# Reading a Designed Interface, One Substitution at a Time

The target is an XRE family transcriptional regulator from an unclassified Methylobacterium; the sequence may be one domain of it.

Target sequence: MSRNDFENSRILKSIADALGTEPAAFYIDEGLPSKALEIRELLESFDRIKDSSDRRICLDFINSVVARQGAVPDGS

Starting binder, a minibinder: SSEKIIEKLLNALTEFVEAKEEGELSEENVEFLLSALLKAFSKLVKADPDAAKKFEKHFKGLPPEVQEKIGKYVTILIAAVSN

A model of the two together, with the target as the first chain:
Amino acid sequence: MSRNDFENSRILKSIADALGTEPAAFYIDEGLPSKALEIRELLESFDRIKDSSDRRICLDFINSVVARQGAVPDGS
Amino acid sequence: SSEKIIEKLLNALTEFVEAKEEGELSEENVEFLLSALLKAFSKLVKADPDAAKKFEKHFKGLPPEVQEKIGKYVTILIAAVSN
């Protein structure tokens, strides 16, 4: 068993143990939901932005999109 | 009992992040385990409507070094179950 396979199995057992279930329950192929993938990508990319004013620009854009969707849910 | 489940999930999350940072997980393993963590967290939230709040409270009680290490993934889990 490779180091990667050993660590994967050990951690999966910890997750299964937390729920009181068997590790086999997690082999159903659902994958990550697209929202979780988008959030992971967002946070990893944001973390790479060195300039805080650039981070502010990103946040302002996101907030403007949120405000637009809240004002006109059907048309925007 | 939800508190015990929360403590075990936070421990499992910490083990996941440590293994990932030490290069001990392939990208396929990272995606698989994160999916498993999300499934586990989703089941907890479905069973206890206050679970996300309790999870965040337990997270904030961890040592600051651990909080810095796992905080991004706590955010991913909470955001992924929020609609």

Nothing here is measured: the structures are computed, and each effect comes from comparing how favorably a structure prediction model rates the interfaces.

## 1. F32E + I76V

Q: In the starting design, binder F32 on helix 2 packs against target L12, F26 and Y27, while binder I76 on helix 4 packs against target R40 and L43. What happens when F32 becomes acidic and I76 becomes a slightly smaller V?

A: Computed binding stays about level, so the start remains the best design so far. E32 hydrogen-bonds to target N8 and Y27 and still packs on Y27; V76 touches I39 and L43. The new polar contacts may offset the lost greasy ones, along with salt bridges lost from binder K8 and E27.

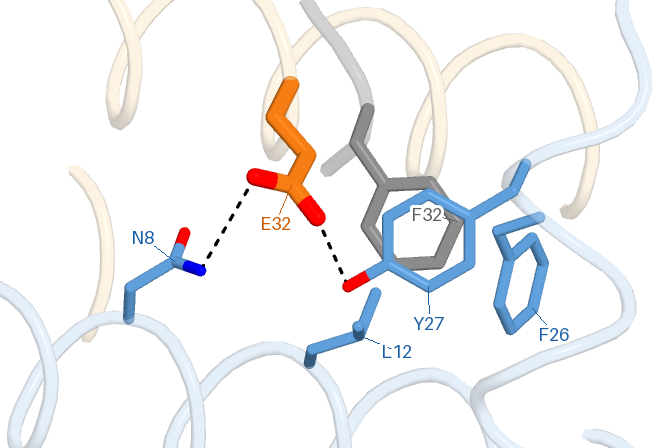
Close-up of F32E with target N8, L12, F26 and Y27; old side chain gray, new one orange, target residues blue. In every panel, a dashed line is a polar contact in that particular model; the description keeps to bonds found in a majority of the models.

## 2. F32Y

Q: The same F32, packed on target L12, F26 and Y27, now keeps its ring and gains a hydroxyl. How does this substitution compare with the starting design?

A: The model sees almost no difference, and the start is kept. Y32 still packs on L12, now reaches I28, and its side chain hydrogen-bonds to the backbone of F26. Contact with Y27 is lost. A ring with one polar group probably suits this partly greasy, partly polar spot about as well as F.

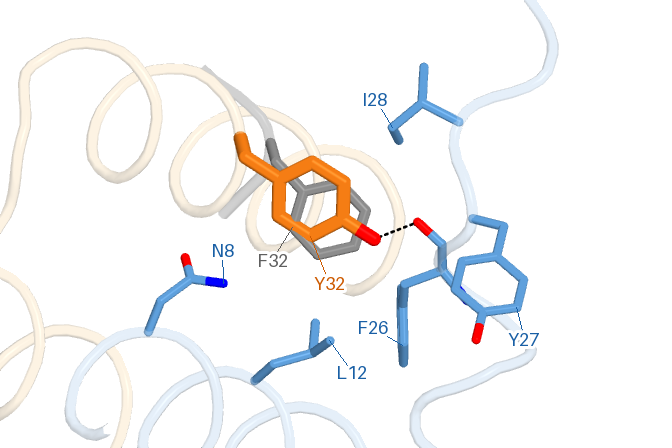
Close-up of F32Y with target N8, L12, F26, Y27 and I28.

## 3. S35N

Q: Binder S35, on helix 2, packs on target L32. What does a longer, amide-bearing side chain do here?

A: This variant is predicted to bind more tightly than the start and becomes the best design so far. N35 packs on target L37 instead of L32, and binder K39 picks up L32. Yet binder L34, K72 and T75 each lose a leucine contact, so the contacts alone don't explain the gain.

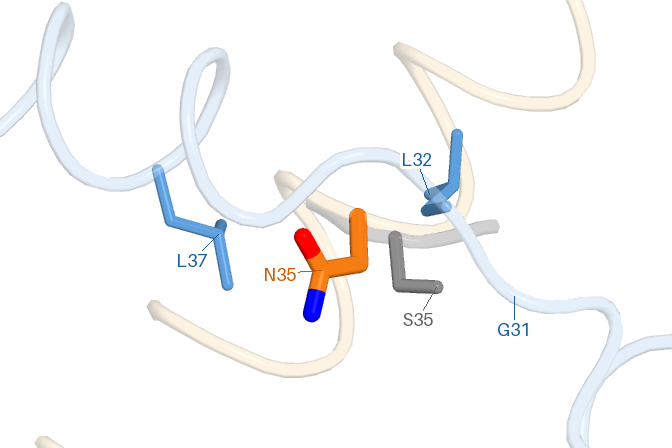
Close-up of S35N with target G31, L32 and L37.

## 4. L33A + A80D + N83M

Q: With N35 in place, three positions change together. Binder L33 on helix 2 packs on target N8, I11 and L12; A80 on helix 4 packs on target A36; N83, at the chain's end, has no steady contact. Where does computed binding go?

A: It goes down sharply, and the variant is set aside. The model no longer settles on a reliable arrangement, so no new contacts can be read. Shrinking L33 removes greasy surface and A80D adds charge beside an alanine; either could contribute, but the trial can't separate them.

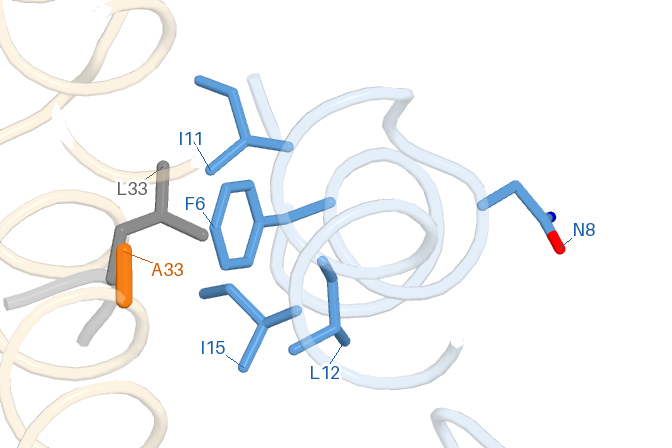
Close-up of L33A with target F6, N8, I11, L12 and I15.

## 5. I5T + E24D + L38I

Q: Binder I5 on helix 1 only grazes target A18 and L19. E24, in the loop between helices 1 and 2, packs on target E7 despite their like charges. L38 on helix 2 packs on target A36. What do these three substitutions do together?

A: The variant comes out neither clearly ahead nor behind in the prediction, so the S35N design stands. T5's side chain hydrogen-bonds to the backbone of A18, D24 forms a salt bridge with target R3 while staying near E7, and I38 packs on L32. N35 loses L37, which may offset some of the gains.

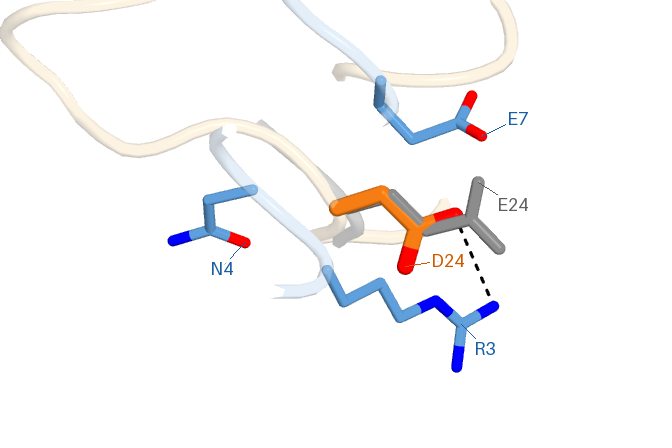
Close-up of E24D with target R3, N4 and E7.

## 6. S26N + N35W + A36K

Q: Binder S26, in the loop, lightly touches target N4; N35 packs on target L37; binder A36 on helix 2 packs on target F26. What follows from a larger amide, a bulky aromatic and a long charged chain?

A: The variant is much less likely to bind, by the model, and is dropped. Its placement on the target is too uncertain to list contacts. The large W and charged K may crowd a helix face that lies close to the target, though no single substitution can be blamed.

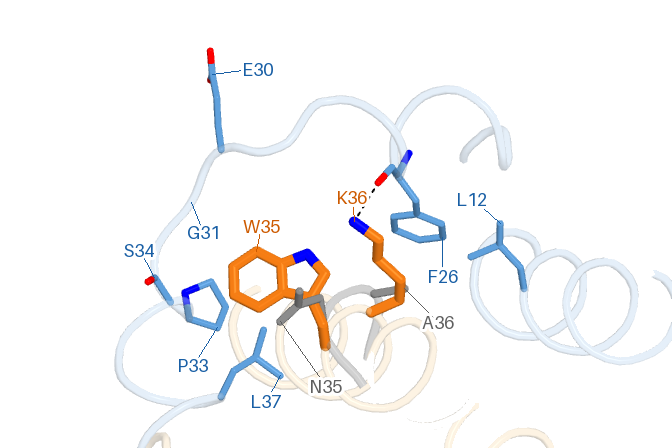
Close-up of N35W and A36K with target L12, F26, E30, G31, P33, S34 and L37.

## 7. A12S + E24D + N29S

Q: Binder A12 on helix 1 packs on target S14 and I15, E24 again sits by target E7, and N29 at the start of helix 2 packs on target N4 and N8. How does this trio fare against the S35N design?

A: It is predicted to boost binding, and all three substitutions carry forward. S12 hydrogen-bonds to S14's side chain and backbone, D24 pairs with R3, and S29 hydrogen-bonds to N4. Binder S26 also gains hydrogen bonds to N4. Small polar groups seem to match this polar edge, but the credit is shared.

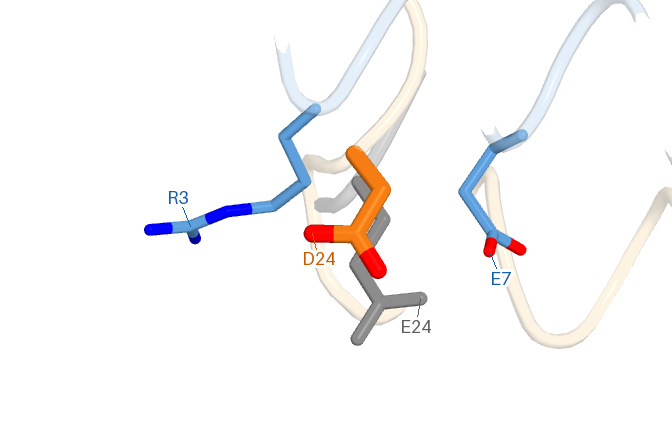
Close-up of E24D with target R3 and E7.

## 8. A79V

Q: Binder A79, on helix 4, lightly touches target K35 and I39. What does a larger greasy side chain change?

A: Computed binding hardly shifts, and A79 is retained. V79 packs on I39, and binder K72 gains a salt bridge with target D47, but binder E27 loses its salt bridge with R40. These changes may roughly cancel.

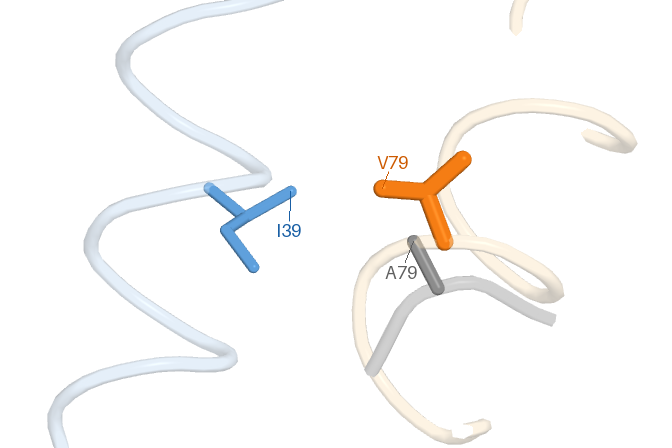
Close-up of A79V with target I39.

## 9. L33F

Q: Binder L33 packs on target N8, I11 and L12. This time it changes alone, to a larger aromatic. What is the effect?

A: The variant is predicted to bind far more weakly, so L33 stays. The model finds no dependable pose. Since this is the only change, the loss belongs to it; the likely reason is that F is too bulky for the space L fills.

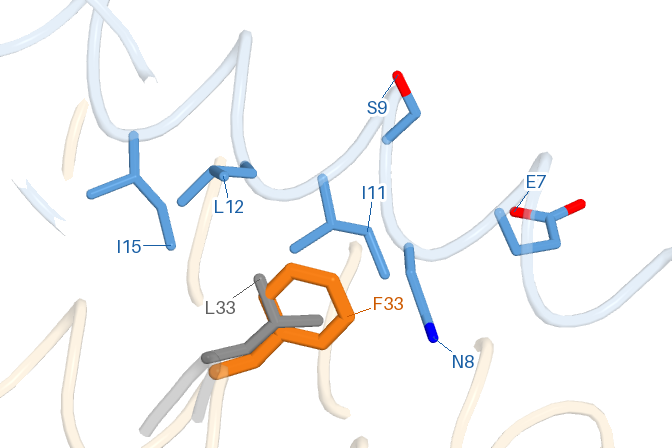
Close-up of L33F with target E7, N8, S9, I11, L12 and I15.

## 10. S12F + L25S + N83E

Q: Binder S12 hydrogen-bonds to target S14 and packs on S14 and I15; L25, in the loop, packs on target E7 and N8; N83 has no steady contact. What happens with a big ring at 12, a small polar group at 25 and a charge at 83?

A: The variant falls far behind in the prediction, and none of it is kept. With no trustworthy pose, its contacts can't be described. F12 can't make S12's hydrogen bonds and S25 offers less greasy surface, so either may matter.

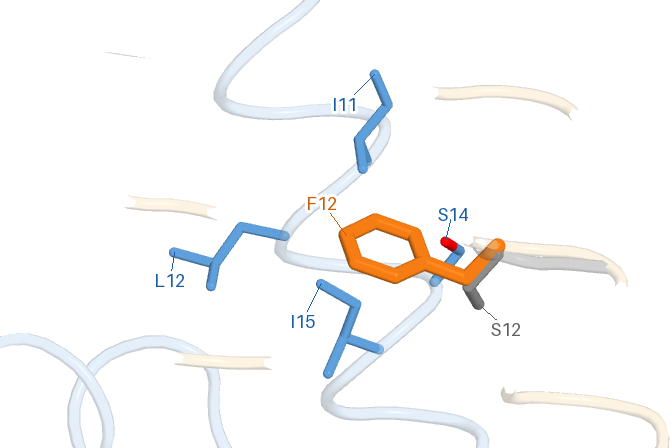
Close-up of S12F, laid onto the earlier design's pose, with target I11, L12, S14 and I15.

## 11. L34S + L37F

Q: On helix 2, binder L34 packs on target A36, L37 and R40, while binder L37 packs on target I15. What if the first becomes small and polar and the second aromatic?

A: Computed binding goes up, making this pair part of the best design so far. F37 packs on both I11 and I15, the backbone at S34 hydrogen-bonds to R40, and binder E31 forms a salt bridge with R40. The larger greasy surface of F37 may help, but the pair is untested apart.

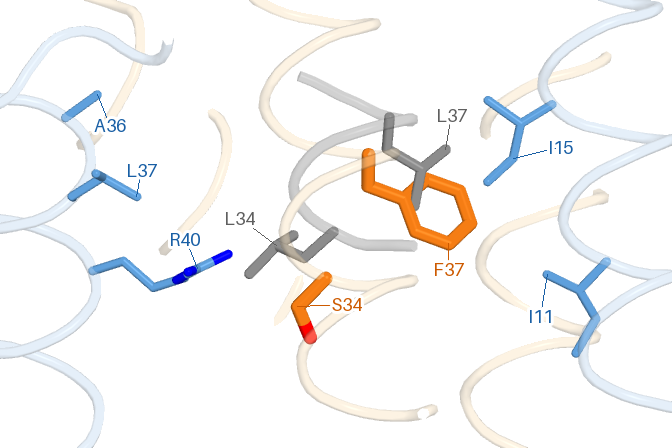
Close-up of L34S and L37F with target I11, I15, A36, L37 and R40.

## 12. S26T + V30S

Q: Binder S26 hydrogen-bonds to target N4 through both backbone and side chain; V30 on helix 2 has no steady contact. Do an extra methyl at 26 and a polar group at 30 alter the prediction?

A: Not noticeably, and the previous design is kept. T26 preserves both hydrogen bonds and also packs on N4. S34's side chain gains a hydrogen bond to R40 as E31 loses its salt bridge there, perhaps an even trade.

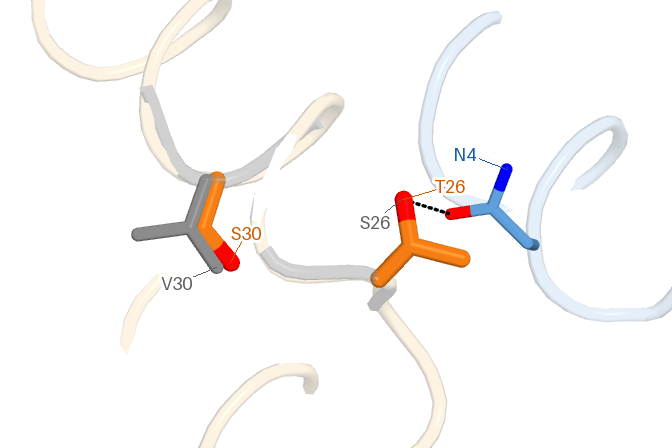
Close-up of S26T and V30S with target N4.

## 13. S12P + F37L + A79D

Q: Binder S12 hydrogen-bonds to target S14, F37 packs on target I11 and I15, and A79 lightly touches target I39 and L43. How does the model rate P, L and D at these positions?

A: It predicts much weaker binding, and the variant is discarded. No pose is firm enough to interpret. Proline tends to disrupt helices, a plausible cause at position 12, but the other two substitutions could contribute.

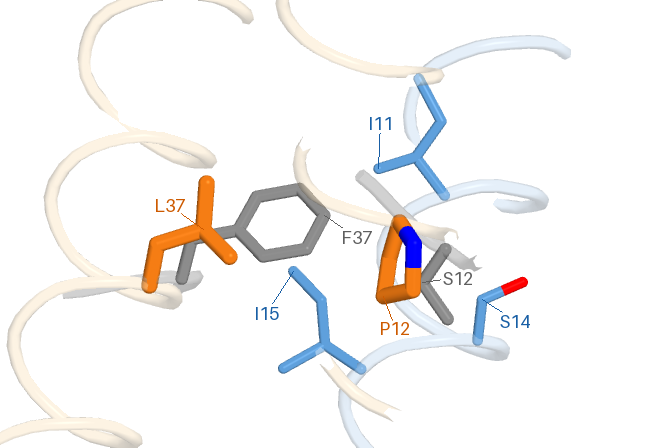
Close-up of S12P and F37L with target I11, S14 and I15.

## 14. A19V + L38A

Q: Binder A19 on helix 1 lightly touches target E7 and I11, while L38 on helix 2 packs on target L32 and A36. One side chain grows and the other shrinks. What is the net effect?

A: Binding is predicted to diminish greatly, so neither change is kept. V19 packs on E7 and I11, but A38 reaches only L32, and E31's salt bridge with R40 disappears. Less greasy surface at 38 is a likely contributor, though A19V isn't ruled out.

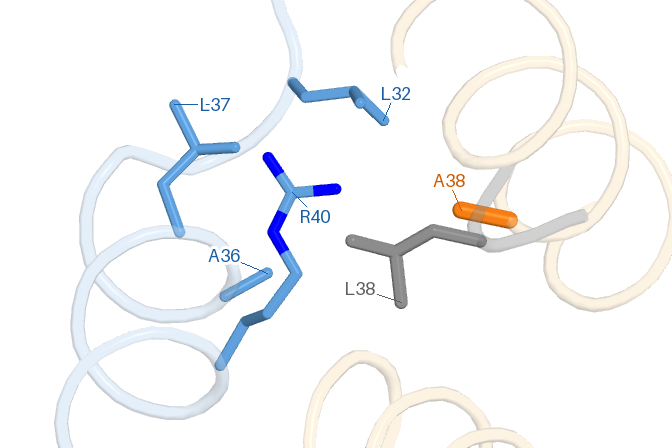
Close-up of L38A with target L32, A36, L37 and R40.

## 15. S26T

Q: Binder S26, with its two hydrogen bonds to target N4, now becomes T without any companion. Does computed binding move?

A: It stays essentially flat, and S26 remains. T26 keeps both hydrogen bonds and packs on N4. Both side chains carry a hydroxyl, which probably explains why they are interchangeable here.

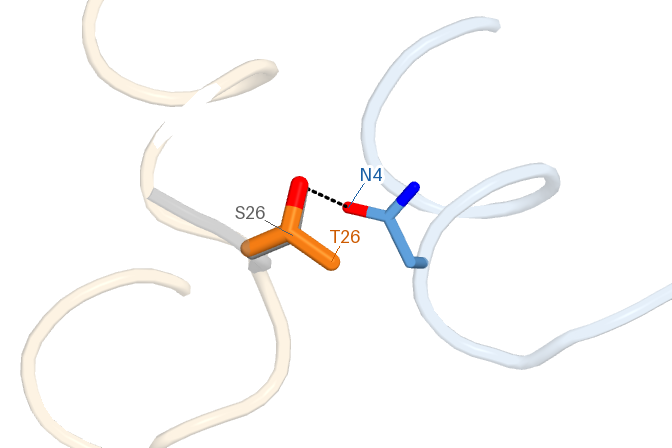
Close-up of S26T with target N4.

## 16. I5T + E18D + L38I

Q: Binder I5 grazes target A18 and L19, E18 on helix 1 has no steady contact, and L38 packs on target L32 and A36. What do these three do to the L34S + L37F design?

A: The variant comes out ahead in the prediction and becomes the best design so far. T5's side chain hydrogen-bonds to A18's backbone, I38 packs on L32, P33 and A36, and D18 still touches nothing steadily. S34 also hydrogen-bonds to R40. Broader greasy contact at 38 may help, but the credit can't be divided.

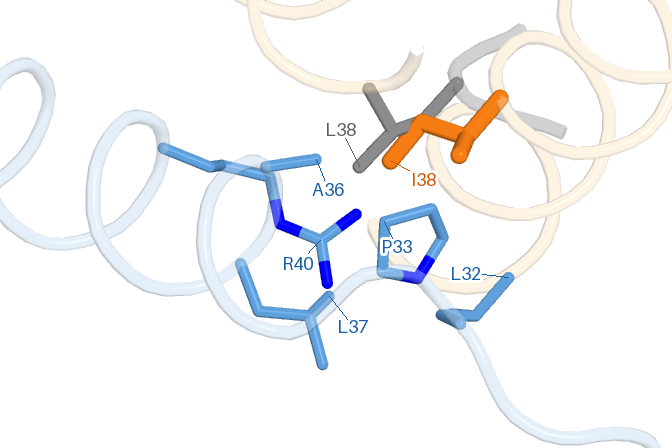
Close-up of L38I with target L32, P33, A36, L37 and R40.

## 17. F32V + K39N + I76E

Q: Binder F32 packs on target L12, F26 and Y27. K39 on helix 2 packs on F26, E30 and L32, and its side chain hydrogen-bonds to the backbone of F26 and I28. I76 packs on R40. What comes of shortening the first two and charging the third?

A: The variant is far less likely to bind, by the model, and the previous design stands. The predicted pose is too unsure to give contacts. V32 and N39 have less reach than F and K, a possible cause, but I76E is also in play.

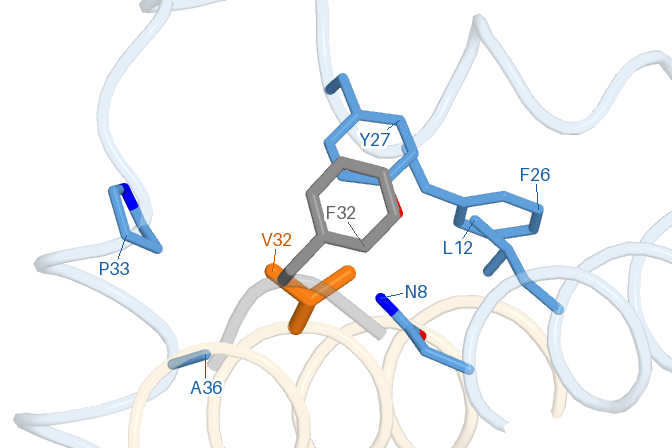
Close-up of F32V with target N8, L12, F26, Y27, P33 and A36.

## The final design

The overall best is the variant from trial 16, predicted to bind far more tightly than the start.

Final binder: SSEKTIEKLLNSLTEFVDAKEEGDLSEESVEFLSNAFIKAFSKLVKADPDAAKKFEKHFKGLPPEVQEKIGKYVTILIAAVSN

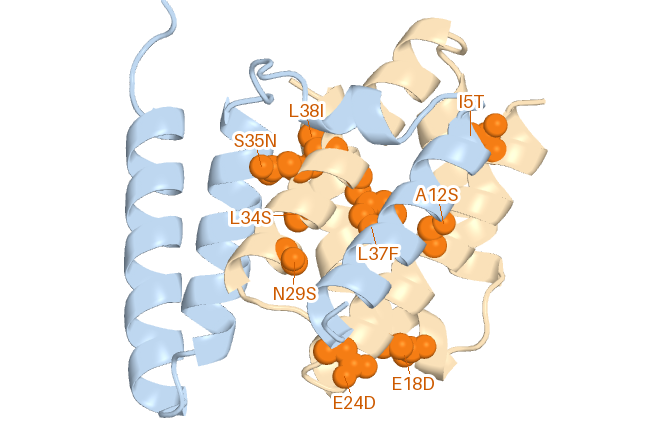
The whole final complex, target pale blue and binder pale orange, with side chains that differ from the start as orange spheres.

## What this target wants from a binder

The predictions favor a greasy helix 2 with polar contacts around it. Binder L33, against target N8, I11 and L12, is the clearest requirement: F alone is heavily penalized, and A fares badly in company. Position 32 is more forgiving, since Y is neutral alone and E neutral beside I76V. F at 37, over target I11 and I15, and a branched greasy residue at 38, near L32, P33 and A36, both appear in improved designs, though never tested alone.

Around that core, small polar or acidic side chains look suitable: S12 near target S14, D24 beside R3, and S or T at 26 and S29 near N4. N35 is the one improvement seen in isolation. On helix 4, position 79 accepts A or V beside I39.

The predictions advise against changing the size of L33. They also caution, less certainly because the edits came together, against proline or a large ring at 12, W at 35, charge at 36, 79 or 80, and trimming 38 to A.